User: Here are the sequences.

Target, TRAF3-interacting protein 1 from Neoptera, possibly a single domain of it: MTDEVRPEVIKKTQDLLGKYFKKPPLTEKLLRKPPFRFLHDIITAIIKETGFLKGLFTDEELNSDNIKDKEGKLAFLTKLIDVVKLISGANLTVRASKIVSGQEPTKTNELLQAIGKALDKK

Starting nanobody: QVQLQESGGGLVQAGGSLRLSCAASGYPLRIFDNGWYRQAPGKEREFVAAIRTGGSINYADSVKGRFTISRDNAKNTVYLQMNSLKPEDTAVYYCAALLLLYGLNLYWGQGTQVTVSS

This is the structural model for those sequences.
Amino acid sequence: MTDEVRPEVIKKTQDLLGKYFKKPPLTEKLLRKPPFRFLHDIITAIIKETGFLKGLFTDEELNSDNIKDKEGKLAFLTKLIDVVKLISGANLTVRASKIVSGQEPTKTNELLQAIGKALDKK
Amino acid sequence: QVQLQESGGGLVQAGGSLRLSCAASGYPLRIFDNGWYRQAPGKEREFVAAIRTGGSINYADSVKGRFTISRDNAKNTVYLQMNSLKPEDTAVYYCAALLLLYGLNLYWGQGTQVTVSS
């Protein structure tokens, strides 16, 4: 049950988010199997560059050095997913546990796309 | 400080109905995006429904057509009308409120148990 990310999904994520920040680069390799640190860097960049999601995380949560264990990663991602579902209206099925384990990367890309769409409406 | 208190949960037979309430204190709910989530034992929390400050409404596919979210700003209360209940709807239901003013602040209620027997 390998979840391979289709090229059009990757391109859509790049198109929706890439205009809001330069770093981290949204490479095909990273979007095909997004590690937690990559996702954390994206969220931090979005907050710094656009103000979107400002206030959602504490300064401690925005420092990736403070989030090293599974439970910290799950807490961060769960809060993010909850908020994105609420503000975007997107029908997301992504789960924080699957993100942390590197599974279901298509669903992780859908989360990123929902963030991009929410930014467009800002 | 915003405080959210859910009520209206309980035990109901499959096919039955329940109406959940989420009463808020501290701030008017009309300035929030409001939502209902649920969590069954051993599962991750699941989005159920949202009603936003502009009045737009969204539902999870699993509840669409059976559940209705509404808000009464005069009573500072958000409701979830749950019809045609199924055993898989069994969960603790949580009210959530997301403040969009002054940055994003997410508030949760303590939850109310809904149990649907076959």

Where do they meet?

Reply: The site spans the target's helical stretch from D82 to S88, the loop around L53 to L56, and residues from G89 to S97. The nanobody approaches with both its CDRs and its framework. Numbering runs sequentially along each chain, without an antibody scheme. All the structures and outcomes here are predictions from a model, plausible but never checked by measurement.

User: Each candidate is compared with the incumbent, the best design so far. What does R52K do to the starting nanobody?

Reply: R52, in CDR2, hydrogen-bonds to the backbone of target L86. With lysine, the candidate ranks lower and is set aside. The model finds no reliable pose for it. Lysine keeps the charge, so the loss may reflect arginine's longer reach and its flat guanidinium group, which can donate hydrogen bonds in several directions.

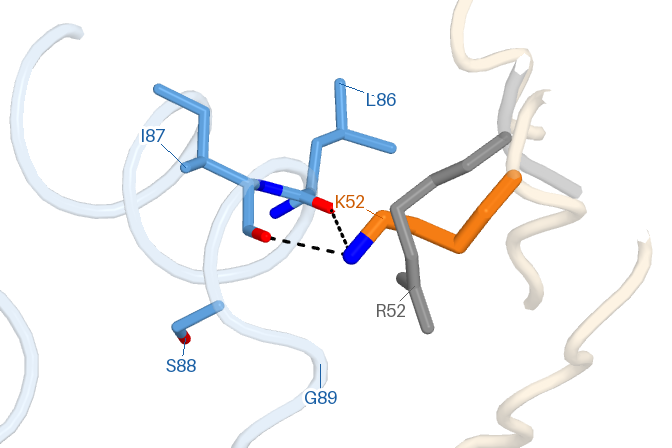
R52K beside target L86, I87, S88 and G89, with the old side chain gray, the new one orange and the target's residues blue. Each close-up shows one of several predicted models, with close polar atoms joined by dashes; a bond that most other predictions lack is treated as absent in the text.

User: And G54D, also in CDR2?

Reply: The binder's G54 has no consistent contact with the target. This candidate outperforms the start in silico and becomes the incumbent. The aspartate makes no lasting contact either, so the interface does not explain the gain. An effect on loop shape or overall charge is possible.

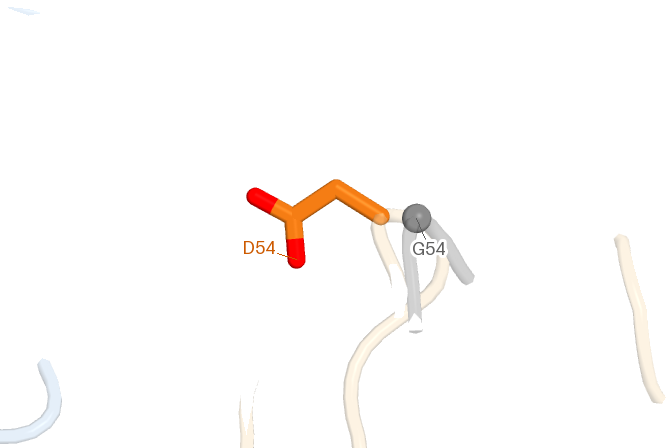
G54D, with no target residue near enough to be drawn.

User: With D54 in place, what about R52T?

Reply: Here R52 bonds to the backbone of target L86 and rests against I87. Threonine is expected to give a weaker binder, so arginine stays. T52 only grazes L86. Its hydroxyl can donate a hydrogen bond, but probably sits on too short a side chain to reach that backbone.

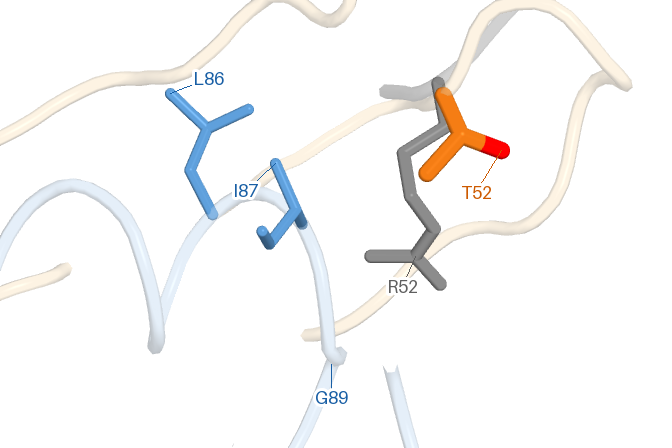
R52T near target L86, I87 and G89.

User: How does L106M fare?

Reply: L106, in CDR3, lies against target V83. The replacement ranks far lower and is dropped. No dependable pose emerges. Both residues are hydrophobic, which suggests that leucine's compact, branched shape fits here better than a flexible, unbranched chain.

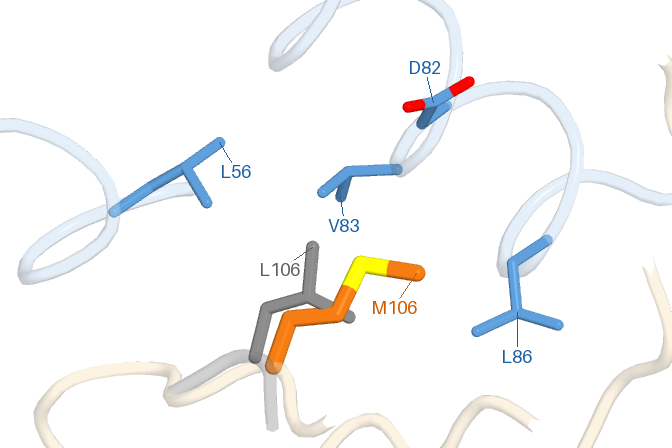
L106M with target L56, D82, V83 and L86.

User: What happens with L100W?

Reply: L100, in CDR3, makes no regular contact with the target. The candidate is expected to be a stronger binder and takes over as the incumbent. W100 settles against target F52 and I87, while the binder's D33 loses its packing against target L86. The large ring likely reaches hydrophobic surface that leucine could not.

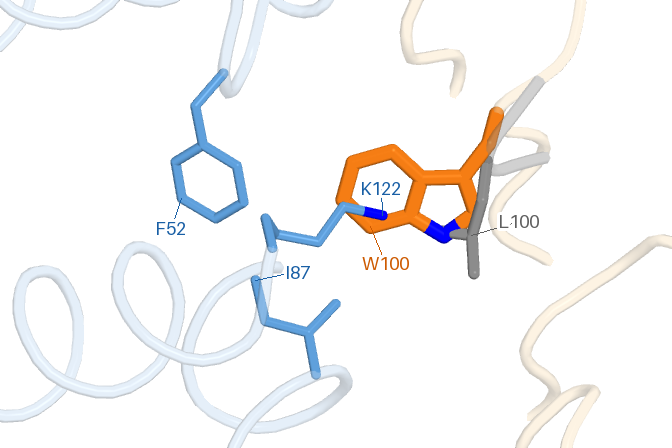
L100W with target F52, I87 and K122.

User: Keeping W100, what does L98M do?

Reply: L98, in CDR3, nestles against target V83 and L86. Methionine underperforms by a wide margin in silico, and leucine is retained. The model cannot place this candidate with confidence. As at binder position 106, the fit seems to depend on shape as well as hydrophobicity.

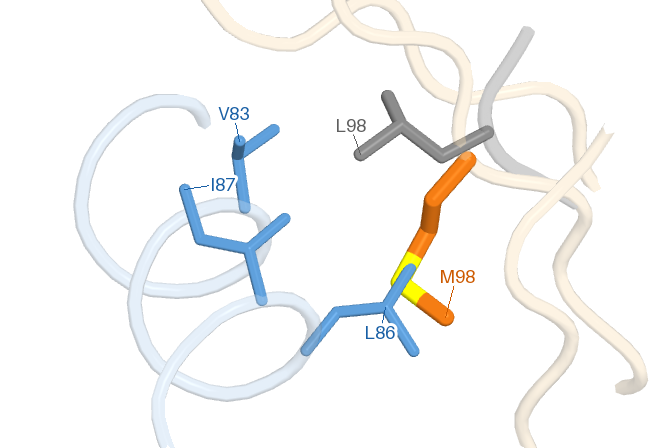
L98M laid onto the earlier design's pose, with target V83, L86 and I87.

User: What about R52I?

Reply: In the current incumbent, R52 leans on target I87 and hydrogen-bonds to the backbone of S88. The candidate ranks lower and is not kept. I52 just brushes target L86, although the binder's Y37, F47 and A50 now pack against that residue. This added packing apparently cannot make up for the arginine, whose backbone bond isoleucine has no way to form.

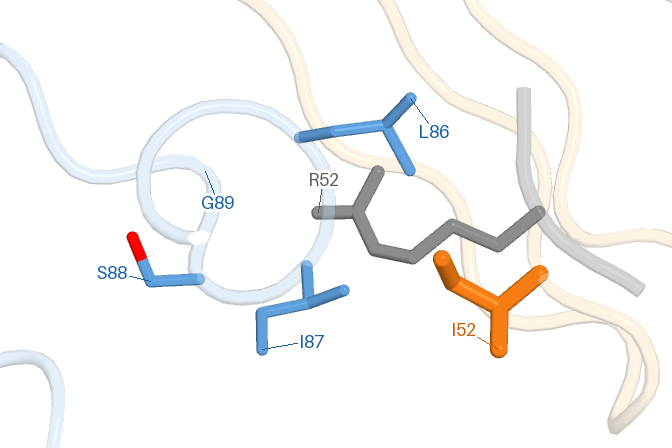
R52I beside target L86, I87, S88 and G89.

User: And R52G?

Reply: This removes the same side chain that meets target I87 and the S88 backbone. A weaker binder is expected, and the incumbent stands. G52 has no persistent contact with the target. Simply making room here does not appear to help.

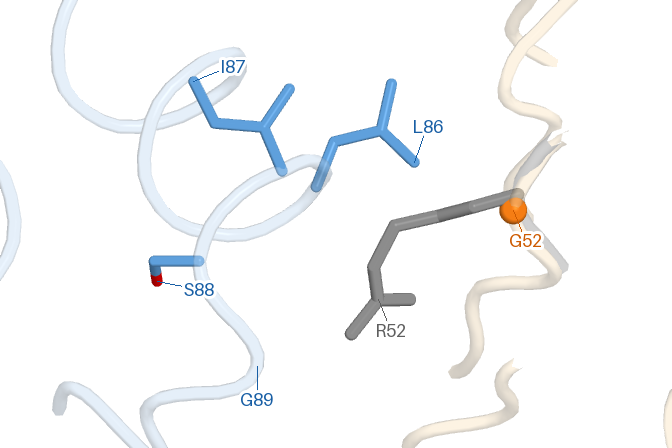
R52G with target L86, I87, S88 and G89.

User: Does R52D behave differently?

Reply: Again the arginine's contacts with target I87 and the S88 backbone are at stake. This candidate ranks far lower and is discarded. D52 fails to engage the target, and CDR3 suffers too: L104 loses its backbone bond to target L56, and L106 comes away from target V83. The arginine sits near the end of a target helix, where backbone carbonyls tend to favor a positive hydrogen-bond donor. A carboxylate probably repels them.

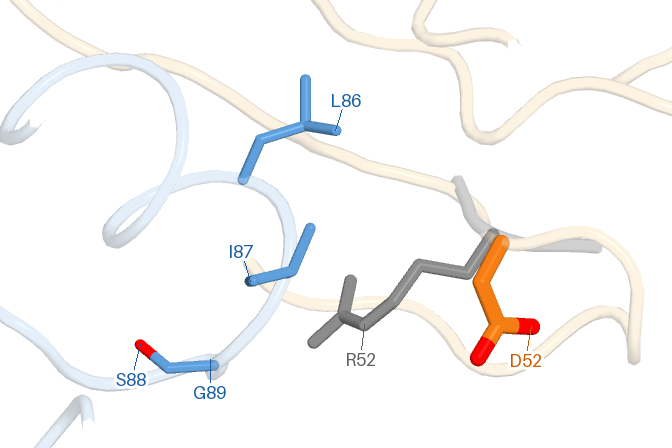
R52D near target L86, I87, S88 and G89.

User: What does A50Q do?

Reply: A50, in CDR2, makes only glancing contact with target L86. Glutamine is expected to give a much weaker binder, so alanine remains. There is no trustworthy pose to inspect, but a longer, polar side chain may crowd the space that L86 occupies.

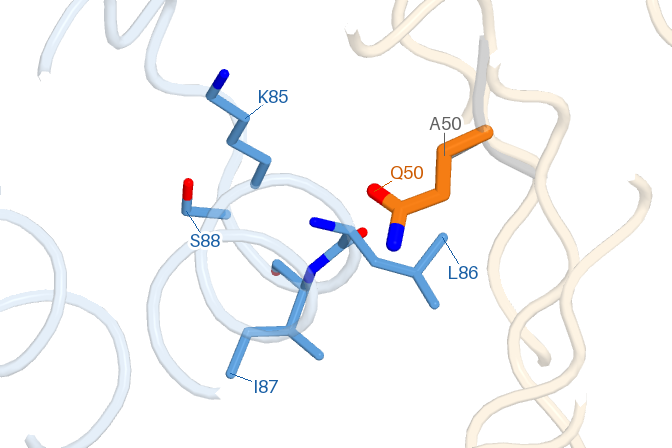
A50Q laid onto the earlier design's pose, with target K85, L86, I87 and S88.

User: How about L98Q?

Reply: The leucine being replaced sits against target V83 and L86. The candidate falls far below the incumbent in the ranking and is left behind. Its pose is uncertain. Glutamine lacks leucine's shape and would put an amide against nonpolar side chains, likely without a hydrogen-bond partner.

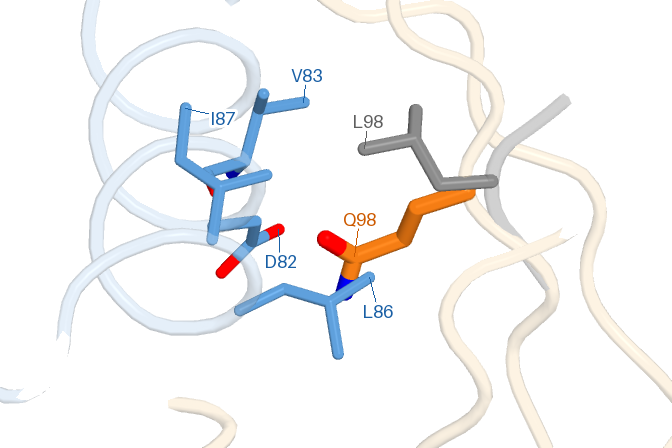
L98Q laid onto the earlier design's pose, with target D82, V83, L86 and I87.

User: What comes of L104W?

Reply: L104, in CDR3, packs against target L53 and L56, and its backbone hydrogen-bonds to the backbone of target K54 and L56. Tryptophan is expected to make a much stronger binder, and this becomes the incumbent. W104 keeps those backbone bonds and contacts target F52, L53, K54, L56, V83 and I87. The binder's W100 gives up target F52 and I87 in the process. The likely advantage is that the ring bridges the target's loop and helix from a position already anchored by its backbone.

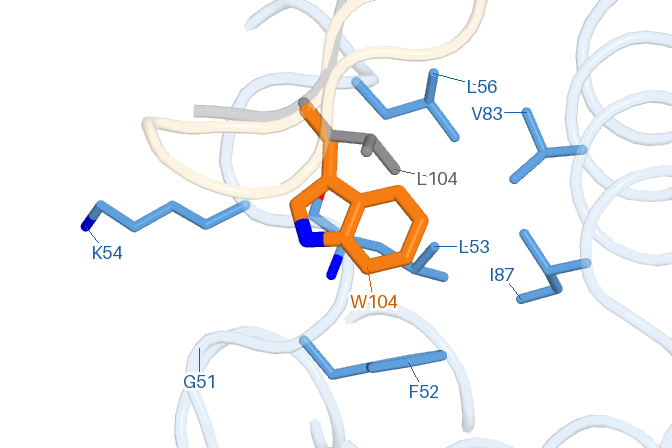
L104W among target G51, F52, L53, K54, L56, V83 and I87.

User: On that design, what does R52D+L98F+L106A do?

Reply: R52 bonds to the backbone of target L86 and S88 and packs against I87. L98 meets target V83 and L86, and L106 meets V83. The combination underperforms severely in silico, and none of it is kept. The model settles on no clear pose. R52D was already costly alone in an earlier design, but the separate effects of these replacements cannot be told apart here.

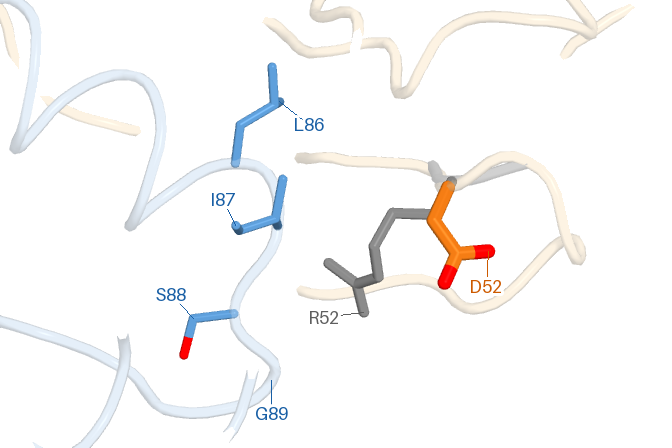
R52D from this candidate laid onto the earlier design's pose, with target L86, I87, S88 and G89.

User: And D33Y+L98Y+W100E?

Reply: D33, in CDR1, lightly touches target L86 and I87. L98 rests on target V83 and L86, and W100 now lies against target K122. This candidate ranks far lower, leaving the incumbent unchanged.

Each new residue does find a partner: Y33 packs against target L86 and I87, Y98 against V83 and I87, and E100 forms a salt bridge with K122. However, R52 loses its bond to the target's L86 backbone, and W104 loses target F52 and L53. The new contacts seem to displace more valuable ones, though no single replacement can be blamed from this result.

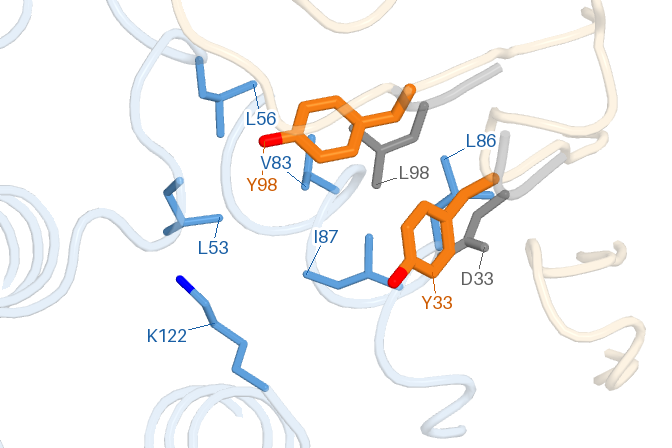
L98Y and D33Y with target L53, L56, V83, L86, I87 and K122.

User: What does L98Y do on its own?

Reply: It replaces only the leucine against target V83 and L86. The candidate is expected to be a far weaker binder and is rejected. No convincing pose is found. Tyrosine alone is thus enough for a large loss. Together with methionine and glutamine, it suggests a snug space that suits leucine's size, branching and nonpolar surface.

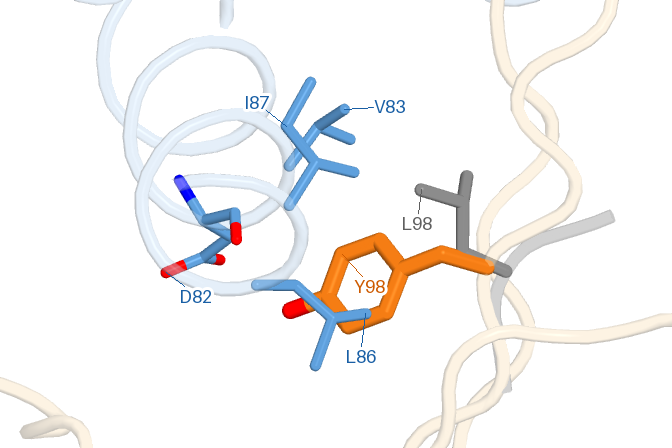
L98Y laid onto the earlier design's pose, with target D82, V83, L86 and I87.

User: How does N58S compare?

Reply: N58, in CDR2, skims target S88. The candidate ranks about level with the incumbent, which stays. S58 makes the same faint contact, so this edge of the interface appears to accept either small polar residue.

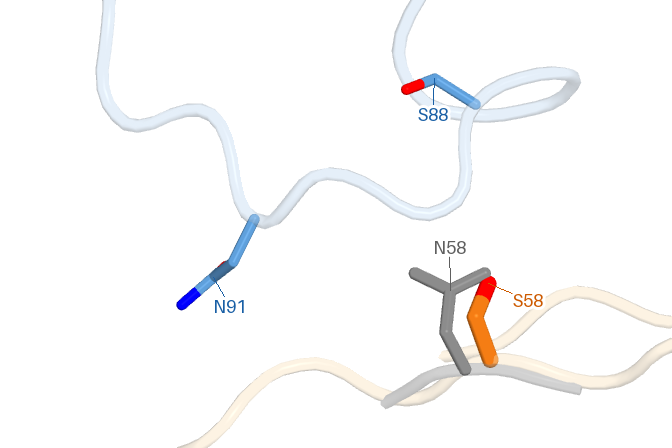
N58S near target S88 and N91.

User: What about D33F?

Reply: D33 has only slight contact with target L86 and I87. Phenylalanine underperforms in silico and is not carried forward. F33 packs against both residues, and the binder's Y37 and A50 gain contact with L86. Yet R52 loses its bond to the L86 backbone, as it did in the candidate containing Y33, and W104 loses target V83. An aromatic ring here may nudge those neighbors out of position.

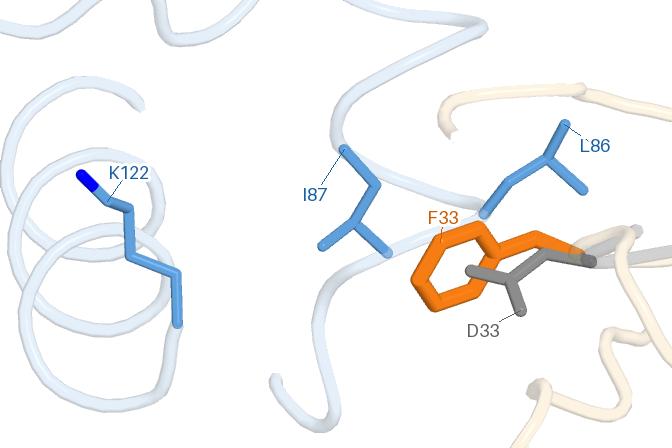
D33F with target L86, I87 and K122.

User: What does L29S+N58S+N105R do?

Reply: L29, in CDR1, has no stable target contact. N58 grazes target S88, and N105, in CDR3, grazes target G55. The candidate outperforms the incumbent in silico and replaces it, carrying all three replacements forward.

S58 packs against target G89, while S29 and R105 make no sustained contact. The framework's E44 also gains a salt bridge with target R95, which may contribute. N58S alone made no real difference, so the gain presumably needs at least one of the other replacements, but the contacts do not show which.

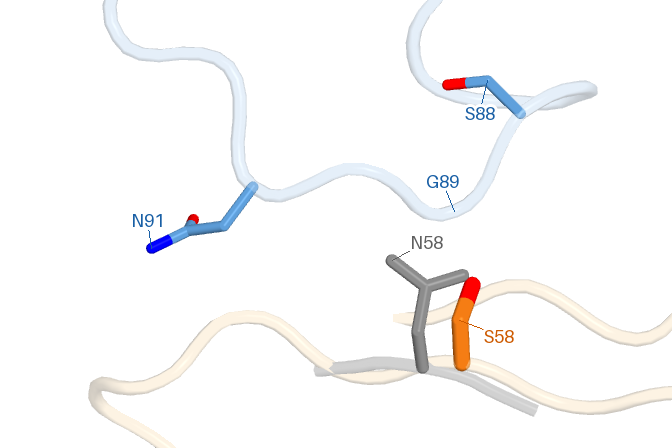
N58S from this candidate, with target S88, G89 and N91.

User: And N34H?

Reply: N34, in CDR1, is marginally in touch with target L86. Predicted binding is essentially unchanged, and asparagine is kept. H34 touches L86 just as lightly, so neither side chain seems to contribute much.

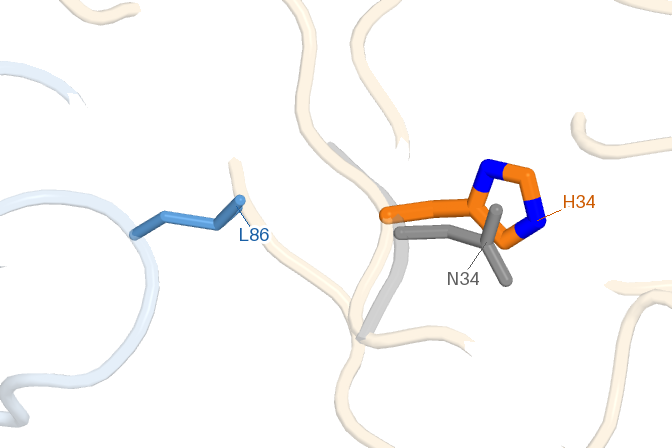
N34H beside target L86.

User: Which design is best overall?

Reply: It is the one carrying L29S+G54D+N58S+L100W+L104W+N105R. It ranks far higher than the start, and its predicted interface is confident.

Final nanobody: QVQLQESGGGLVQAGGSLRLSCAASGYPSRIFDNGWYRQAPGKEREFVAAIRTDGSISYADSVKGRFTISRDNAKNTVYLQMNSLKPEDTAVYYCAALLWLYGWRLYWGQGTQVTVSS

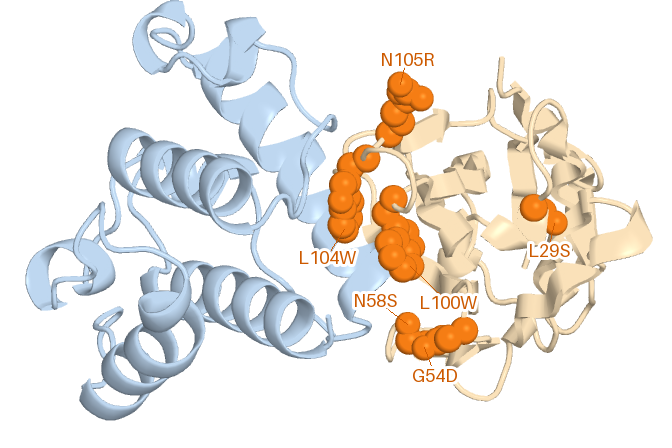
The whole final complex, with the target pale blue, the binder pale orange and the side chains that differ from the start as orange spheres.

User: What does this target want from a binder?

Reply: The predictions favor close hydrophobic packing around target V83, L86 and I87 and the nearby loop from F52 to L56. At binder position 104, they favor a large aromatic, tryptophan, spanning both surfaces while its backbone bonds to target K54 and L56. At binder positions 98 and 106 they favor leucine, and even methionine is a poor substitute. At binder position 52 they favor arginine, which reaches the target backbone at the end of the helix and ranks above every alternative tried.

The framework supplies the surrounding contacts. Y37, R45 and W108 engage target D82, with R45 forming a salt bridge. F47 packs against target K85, E44 pairs with target R95 and S97, and D61 hydrogen-bonds to target N91. These residues were never replaced, so their importance is inferred only from the modelled contacts.

The predictions argue against a negative charge at binder position 52, a polar or aromatic residue at 98, glutamine in place of the small A50, and an aromatic at 33. Positions 34 and 58 tolerate the replacements tried. Added contacts appear to help most when they leave the arginine's backbone bonds and the central CDR3 packing intact.